Designing a minibinder against an AraC family regulator

This site on an AraC family transcriptional regulator from Bacteroidota mixes greasy side chains with lysines and exposed backbone. A binder must cover the nonpolar surface while compensating polar groups for the water they lose. All structures and binding outcomes here come from computation, not measurement.

Target: MKFKQLLETNFRHQHTVAEYANLLNISSKTLVNHTNDAVLRTPLAIINDRIILEAKRLLLHSSLNVNEIGFQLGFDDASYFVKFFKKQVKRSPTEFRKLVS

Starting minibinder: SIKEEIEAMKKELEEMQKPGNQELIVAVENAILFIWIYENALKKGASKELIDEIVAKIKEAYAEAKEVYDEVMAAKAAANQ

The predicted pose of the binder on its target:
């Protein structure tokens, strides 16, 4: 699907549903209706899952510190990235790295 | 009514995102997305159980956006001191 293709190339720099809707030349409402099938899963949840997948990969497979990972993934500051990651994963990035190492 | 409550939240969310903070923009968007899901579910005649679940998601997302907004405004007030 075209949304998923755009997500794969843009997720580091574009974090909002509106940005992807613009790239697809559709409204945000249309994108929500397209992706919210039966599980109350918004396109924002899909975007966040892709960012988290990459964050986990960088934590596991690189020596980048948490601040560097946050900035590579397009977060304006590292504290927001840490808060975001902790909300999604229920562990801080540092805690996650210790768990999987 | 729930409809009136949600419409009030929608207006407040539009005002909350004006400072332009990245976290706030995303939090406000999340709440608005669930409001759109609510509106569509009403049009489709969704069950009361589903509507109640969506309303709970709206309230949760709104509370998170409000918390972020309060943090941003507190930081701005401190910076002006």
């Amino acid at each position: 699907m075209k949304f998923k293709q755009l997500l794969e190339t843009n997720f580091r720099h574009q974090h909002t549903v509106a940005e992807y809707a613009n790239l697809l030349n559709i409204s945000s409402k249309t994108l929500v209706n397209h992706t919210n099938d039966a599980v109350l899963r918004t396109p924002l949840a899909i975007i966040n899952d892709r960012i988290i997948l990459e964050a986990k990969r960088l934590l596991l497979h690189s020596s980048l510190n948490v601040n560097e990972i946050g900035f590579q993934l397009g977060f304006d500051d590292a504290s927001y990235f840490v808060k975001f990651f902790k909300k999604q994963v229920k562990r801080s990035p540092t805690e996650f790295r210790k768990l999987v190492s | 009514s729930i409809k009136e409550e949600i419409e009030a939240m929608k207006k407040e969310l539009e005002e909350m995102q004006k400072p332009g903070n990245q976290e706030l923009i995303v939090a406000v968007e999340n709440a608005i997305l669930f409001i759109w899901i609510y509106e569509n579910a009403l049009k489709k005649g969704a069950s009361k159980e589903l509507i109640d679940e969506i309303v709970a998601k709206i309230k949760e997302a709104y509370a998170e956006a409000k918390e972020v907004y309060d943090e941003v405004m507190a930081a701005k007030a401190a910076a002006n001191q």

Target residues are always marked as such; all others belong to the binder. Each design is compared with the working design, the best so far, initially the starting sequence.

E29 hydrogen-bonds to the backbone of target V17 and A18, while E64 and E71 form salt bridges with target K87 and K83, respectively. Are E29S, E64Y and E71Y tolerated without loss of affinity?

Result: No, predicted affinity falls sharply, and the binder has no reliable placement. Losing these carboxylates probably removes polar anchors.

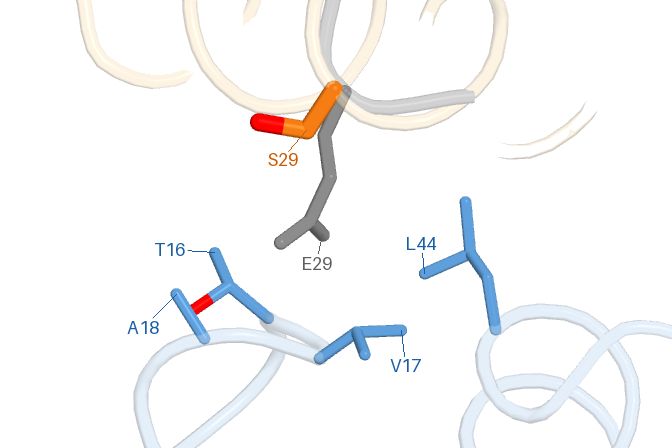
E29S is overlaid on the earlier pose near target T16, V17 and A18, with the old side chain gray, the new orange and target residues blue. Only one of the repeated predictions is pictured each time, with dashes for its possible hydrogen bonds; some don't hold up in repeat predictions, and the text doesn't count them.

F34 rests on target T42, I37 meets target V32 and N36, and E71 pairs with target K83. Do F34W, I37L and E71D strengthen binding?

Result: No, predicted binding gets much weaker. The pose is uncertain, and no single mutation can be blamed.

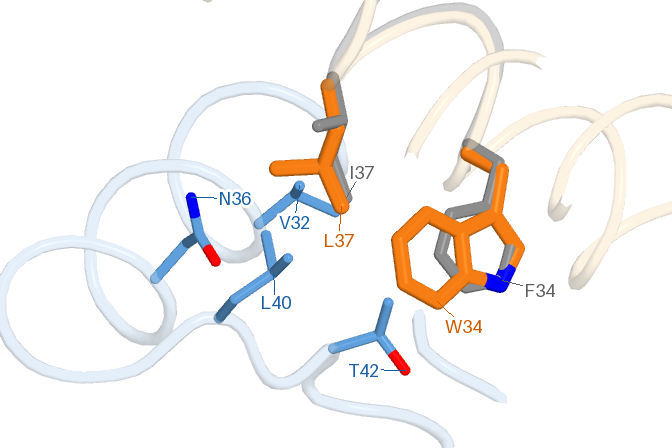
I37L and F34W appear with target V32, N36 and T42.

With only the ring against target T42 replaced, does the F34L variant hold on as well as before?

Result: No, it is predicted to hold less well. Leucine may cover this patch less fully, though no dependable pose confirms that.

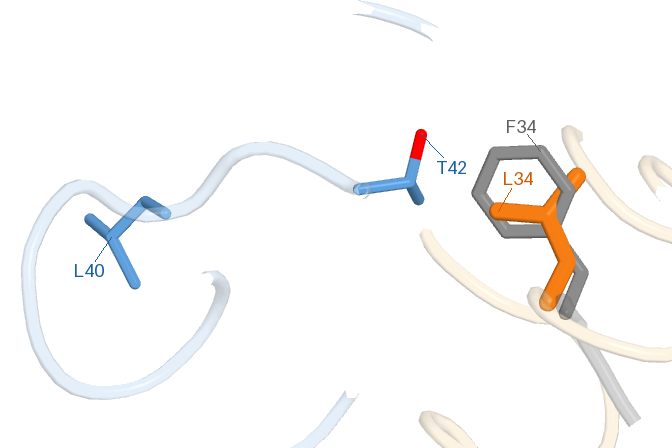
F34L appears with target L40 and T42.

E29 bonds to target backbone, I37 covers target V32, and N40 grazes target N33. Are E29I, I37E and N40S tolerated?

Result: No, much predicted affinity is lost, and placement is unresolved. Plausibly, isoleucine cannot replace the hydrogen bonds and glutamate suits the nonpolar contact poorly.

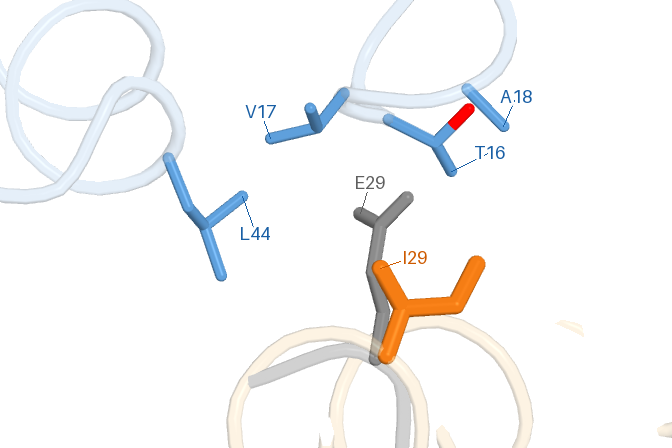
E29I is overlaid on the earlier pose near target V17 and A18.

V26 touches target L44, F34 target T42, W36 target S28 and K29, and E64 target K87. Do V26I, F34W, W36Y and E64W strengthen binding?

Result: No, modelled binding weakens. Without a trustworthy pose, contacts cannot explain why.

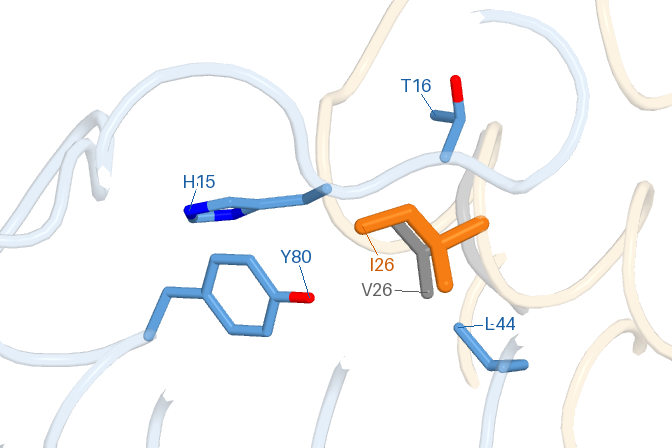
V26I appears with target L44 and Y80.

F34 meets target T42, I54 leans on target L40, and E64 pairs with target K87. Does the F34Y, I54M, E64D variant hold on as well?

Result: No, its predicted hold is weaker and its position uncertain. These conservative mutations still alter shape or reach, which may matter.

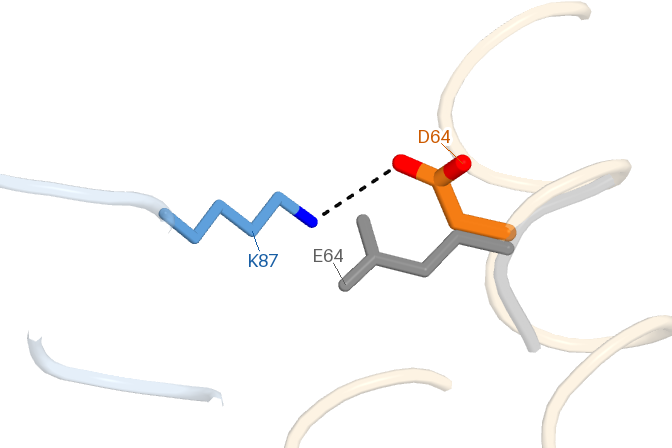
E64D appears with target K87.

Q22 hydrogen-bonds to the backbone of target G74 and D76, E23 pairs with target K83, and W36 lies against target S28 and K29. Are Q22K, E23Q and W36D tolerated?

Result: No, computed affinity drops steeply, with no convincing pose. Lost hydrogen bonds, charge pairing and aromatic packing could all contribute.

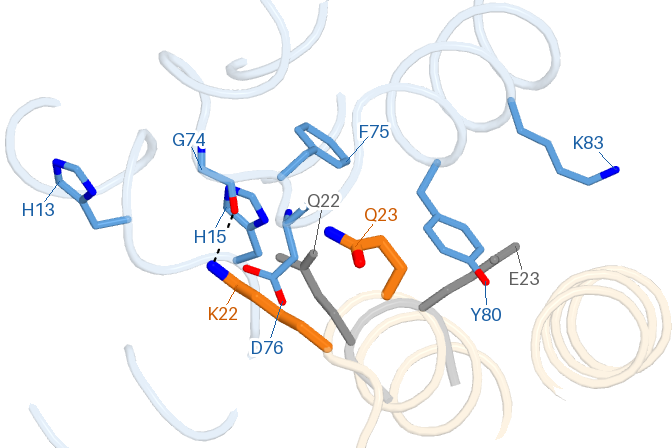
Q22K and E23Q appear with target G74, D76, Y80 and K83.

I25 brushes target T16, E53 touches target L40, and E64 pairs with target K87. Do I25Q, E53L and E64Y strengthen binding?

Result: No, predicted binding is far weaker and the pose unsettled. The lost salt bridge is one possible cause.

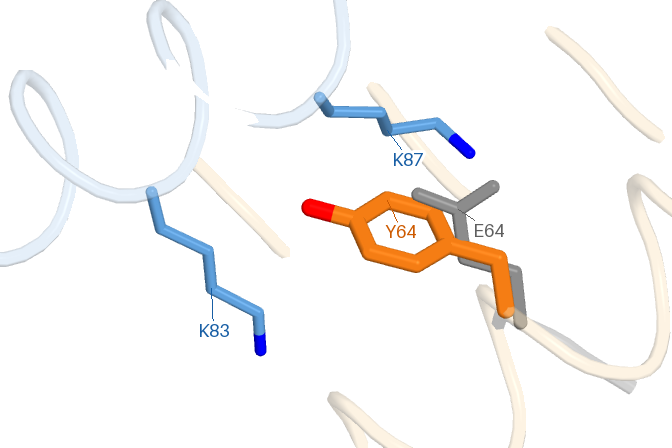
E64Y appears with target K83 and K87.

W36 lays its large ring against target S28 and K29. Does the W36Y variant hold on as well?

Result: Yes, and it is predicted to hold far better, becoming the working design. Y36 keeps both contacts and adds target V32, while L33 gains target L44. The smaller ring probably lets the helix seat more snugly. Its companion mutations apparently masked this benefit earlier.

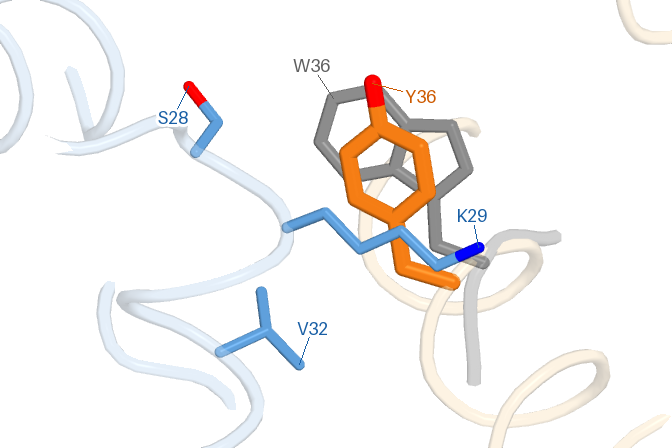
W36Y appears with target S28, K29 and V32.

E23 meets target Y80 and K83, L33 touches target V17, V32, T42 and L44, and E53 touches target L40. Are E23L, L33A and E53L tolerated?

Result: Yes, predicted affinity even improves, and all three carry forward. L23 keeps the packing without the salt bridge, A33 retains target V32 and T42, and L53 makes no lasting contact. N21 gains a hydrogen bond to target Y80 and K44 a salt bridge to target D37, although E71 loses its bridge. Alanine may allow a closer approach.

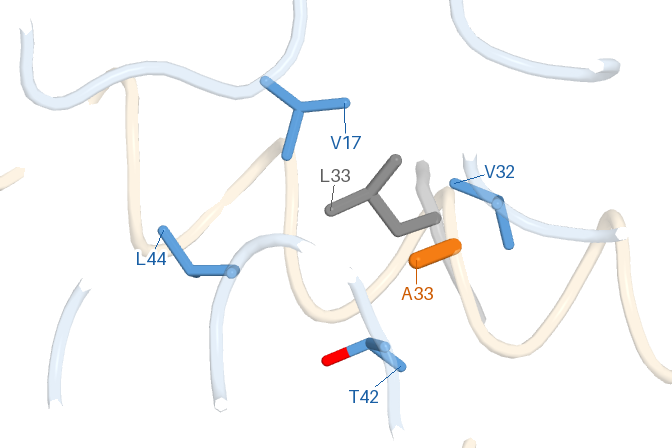
L33A appears with target V17, V32, T42 and L44.

N21 bonds to target Y80, Q22 and E29 bond to target backbone, and I37 covers target V32. Do N21D, Q22R, E29R and I37L strengthen binding?

Result: No, modelled binding weakens greatly, leaving no reliable pose. One possible reason is that arginine cannot accept hydrogen bonds as glutamine and glutamate can.

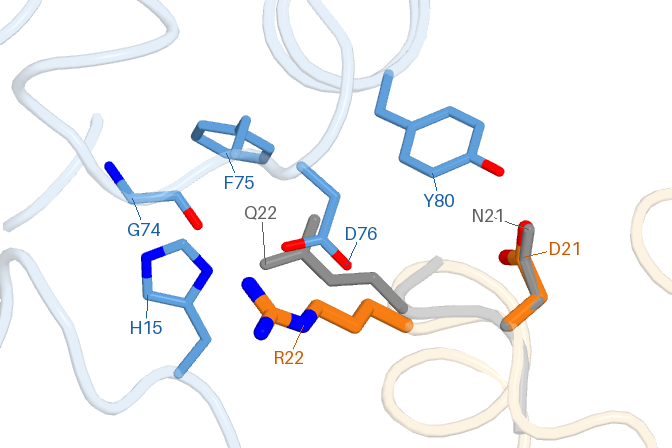
Q22R and N21D are overlaid on the earlier pose near target G74, D76 and Y80.

I37 sits against target V32 and N36. With I37L alone, does the binder hold on as well?

Result: No, its predicted hold is far weaker and its placement doubtful. Leucine matches isoleucine in size, so branching probably matters. This mutation could also account for the losses in both earlier designs containing it.

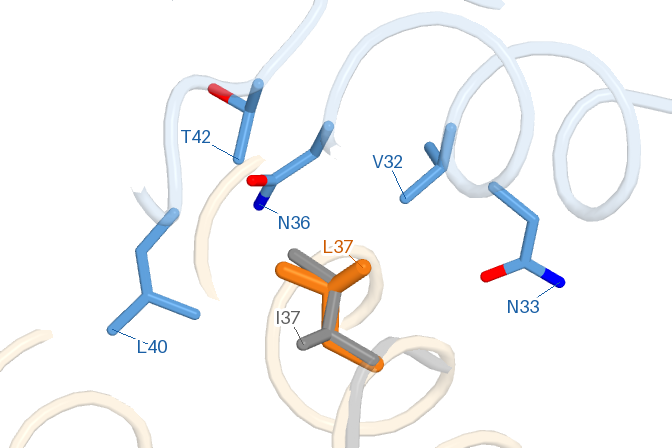
I37L appears with target V32 and N36.

A33 touches target V32 and T42. Is the reversion A33L tolerated?

Result: No, predicted affinity plunges, with no secure pose. Leucine is accommodated in the starting design, so the working design may sit differently and leave it less room.

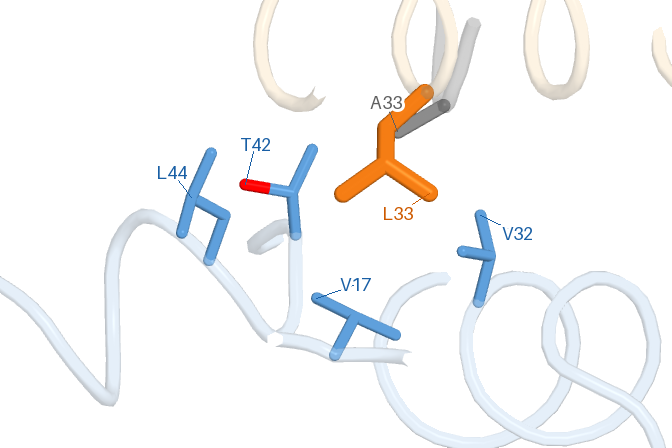
A33L appears with target V17, V32 and T42.

K10 and P19 make no lasting target contact, L23 rests on target Y80 and K83, and K43 lies near the like-charged target K29. Do K10E, P19G, L23E and K43E strengthen binding?

Result: Yes, predicted binding strengthens, and all four enter the working design. E23 and E71 regain salt bridges to target K83, and Q22 bonds to target H15, while N21 loses its hydrogen bond. E10, G19 and E43 have no steady partners. Restored pairing and reduced repulsion probably help, but their shares are unknown.

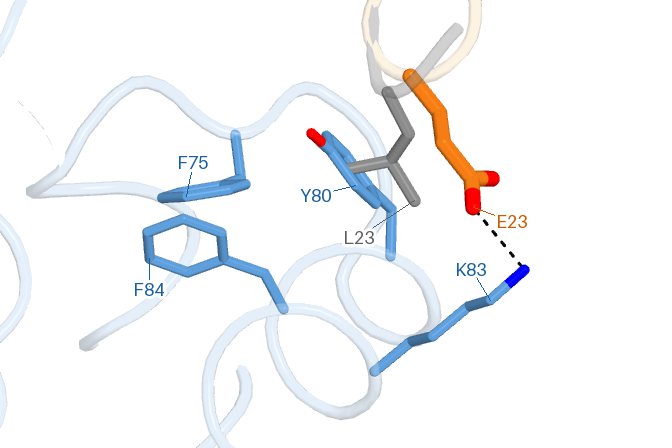
L23E appears with target Y80 and K83.

Q22 and E29 grip target backbone, I37 covers target V32, and E71 pairs with target K83. Does the Q22K, E29R, I37M, E71S variant hold on as well?

Result: No, it is expected to hold far less well, and cannot be placed with confidence. Polar anchoring and fit may both suffer.

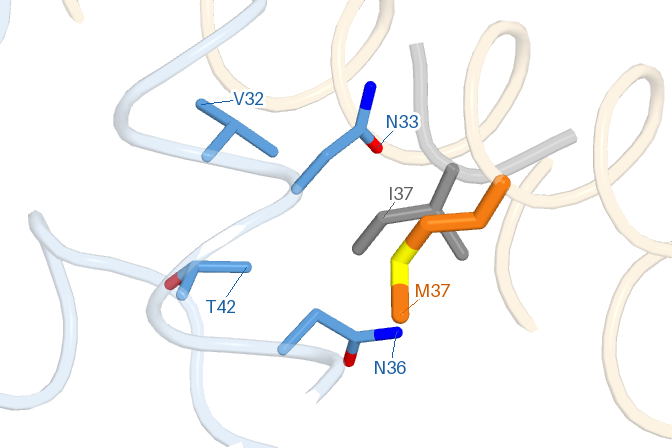
I37M is overlaid on the earlier pose near target V32 and N36.

E39 forms a salt bridge with target K29. Is E39Q tolerated?

Result: Yes, predicted affinity is about unchanged, though the working design keeps E39. Q39 hydrogen-bonds to the same lysine, suggesting that a neutral polar partner suffices.

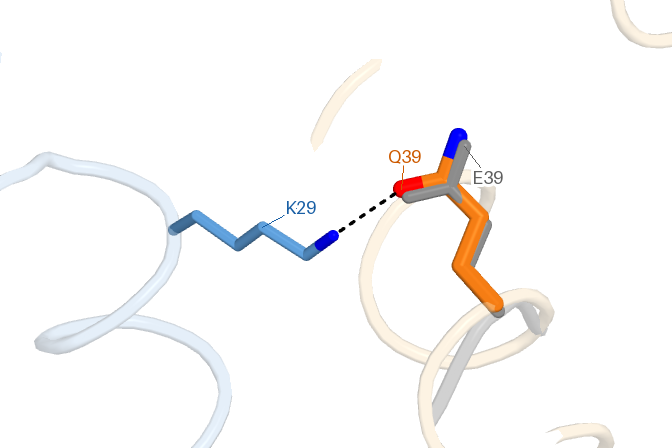
E39Q appears with target K29.

I25 brushes target T16, V26 meets target L44, and N40 rests on target N33. Do I25T, V26F and N40G strengthen binding?

Result: No, computed binding gets weaker. F26 adds target N48, but G40 only grazes its partner, and Q22, N30 and E71 lose target H15, L44 and K83, respectively. The bulky ring may displace the helix, and glycine may loosen it.

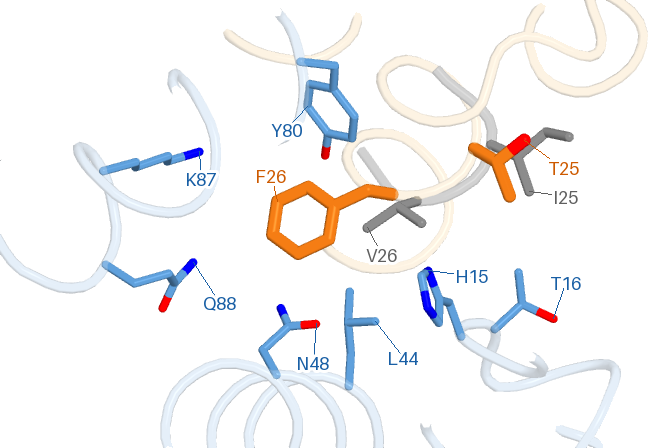
V26F and I25T appear with target T16, L44 and N48.

G19 and A27 lack steady target contacts, V26 meets target L44, and A33 touches target V32. Does the G19V, V26P, A27P, A33G variant hold on as well?

Result: No, its predicted hold is much weaker. P26 still meets target L44, but G33 scarcely reaches target V32 and Q22 loses target H15. Adjacent prolines, lacking backbone amide hydrogens, probably distort the binding helix.

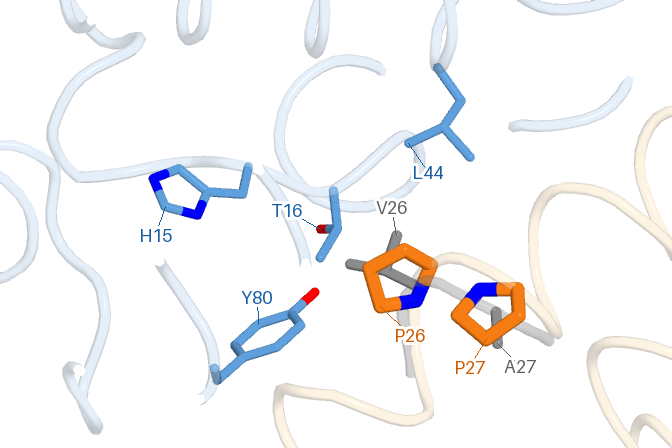
V26P and A27P appear with target L44 and Y80.

The best design overall carries K10E, P19G, L33A, W36Y, K43E and E53L. Its interface is confidently modelled, and it is predicted to bind far better than the start.

Final sequence: SIKEEIEAMEKELEEMQKGGNQELIVAVENAIAFIYIYENALEKGASKELIDLIVAKIKEAYAEAKEVYDEVMAAKAAANQ

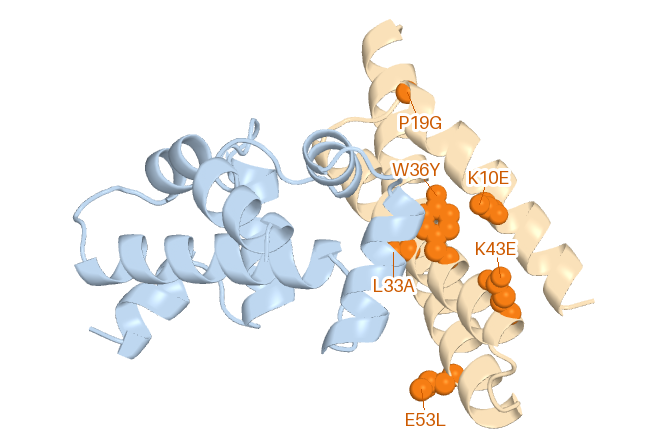
The final complex shows the target in pale blue, the binder in pale orange and mutated side chains as orange spheres.

The predictions favor a binder whose second helix fits closely around target V32, with tyrosine at 36, a small alanine at 33 and isoleucine at 37. Single mutations support each choice, as well as phenylalanine over leucine at 34, against target T42. V26 and N30 cover target L44.

They also favor polar anchors, although this evidence comes from combined mutations: Q22 and E29 for target backbone, E23 and E71 for target K83, and E64 for target K87. K44 pairs with target D37, and position 39 accepts glutamate or glutamine. The predictions argue against positive charge at 22, 29 or 43, leucine at 33 or 37, and proline or glycine within the binding helix.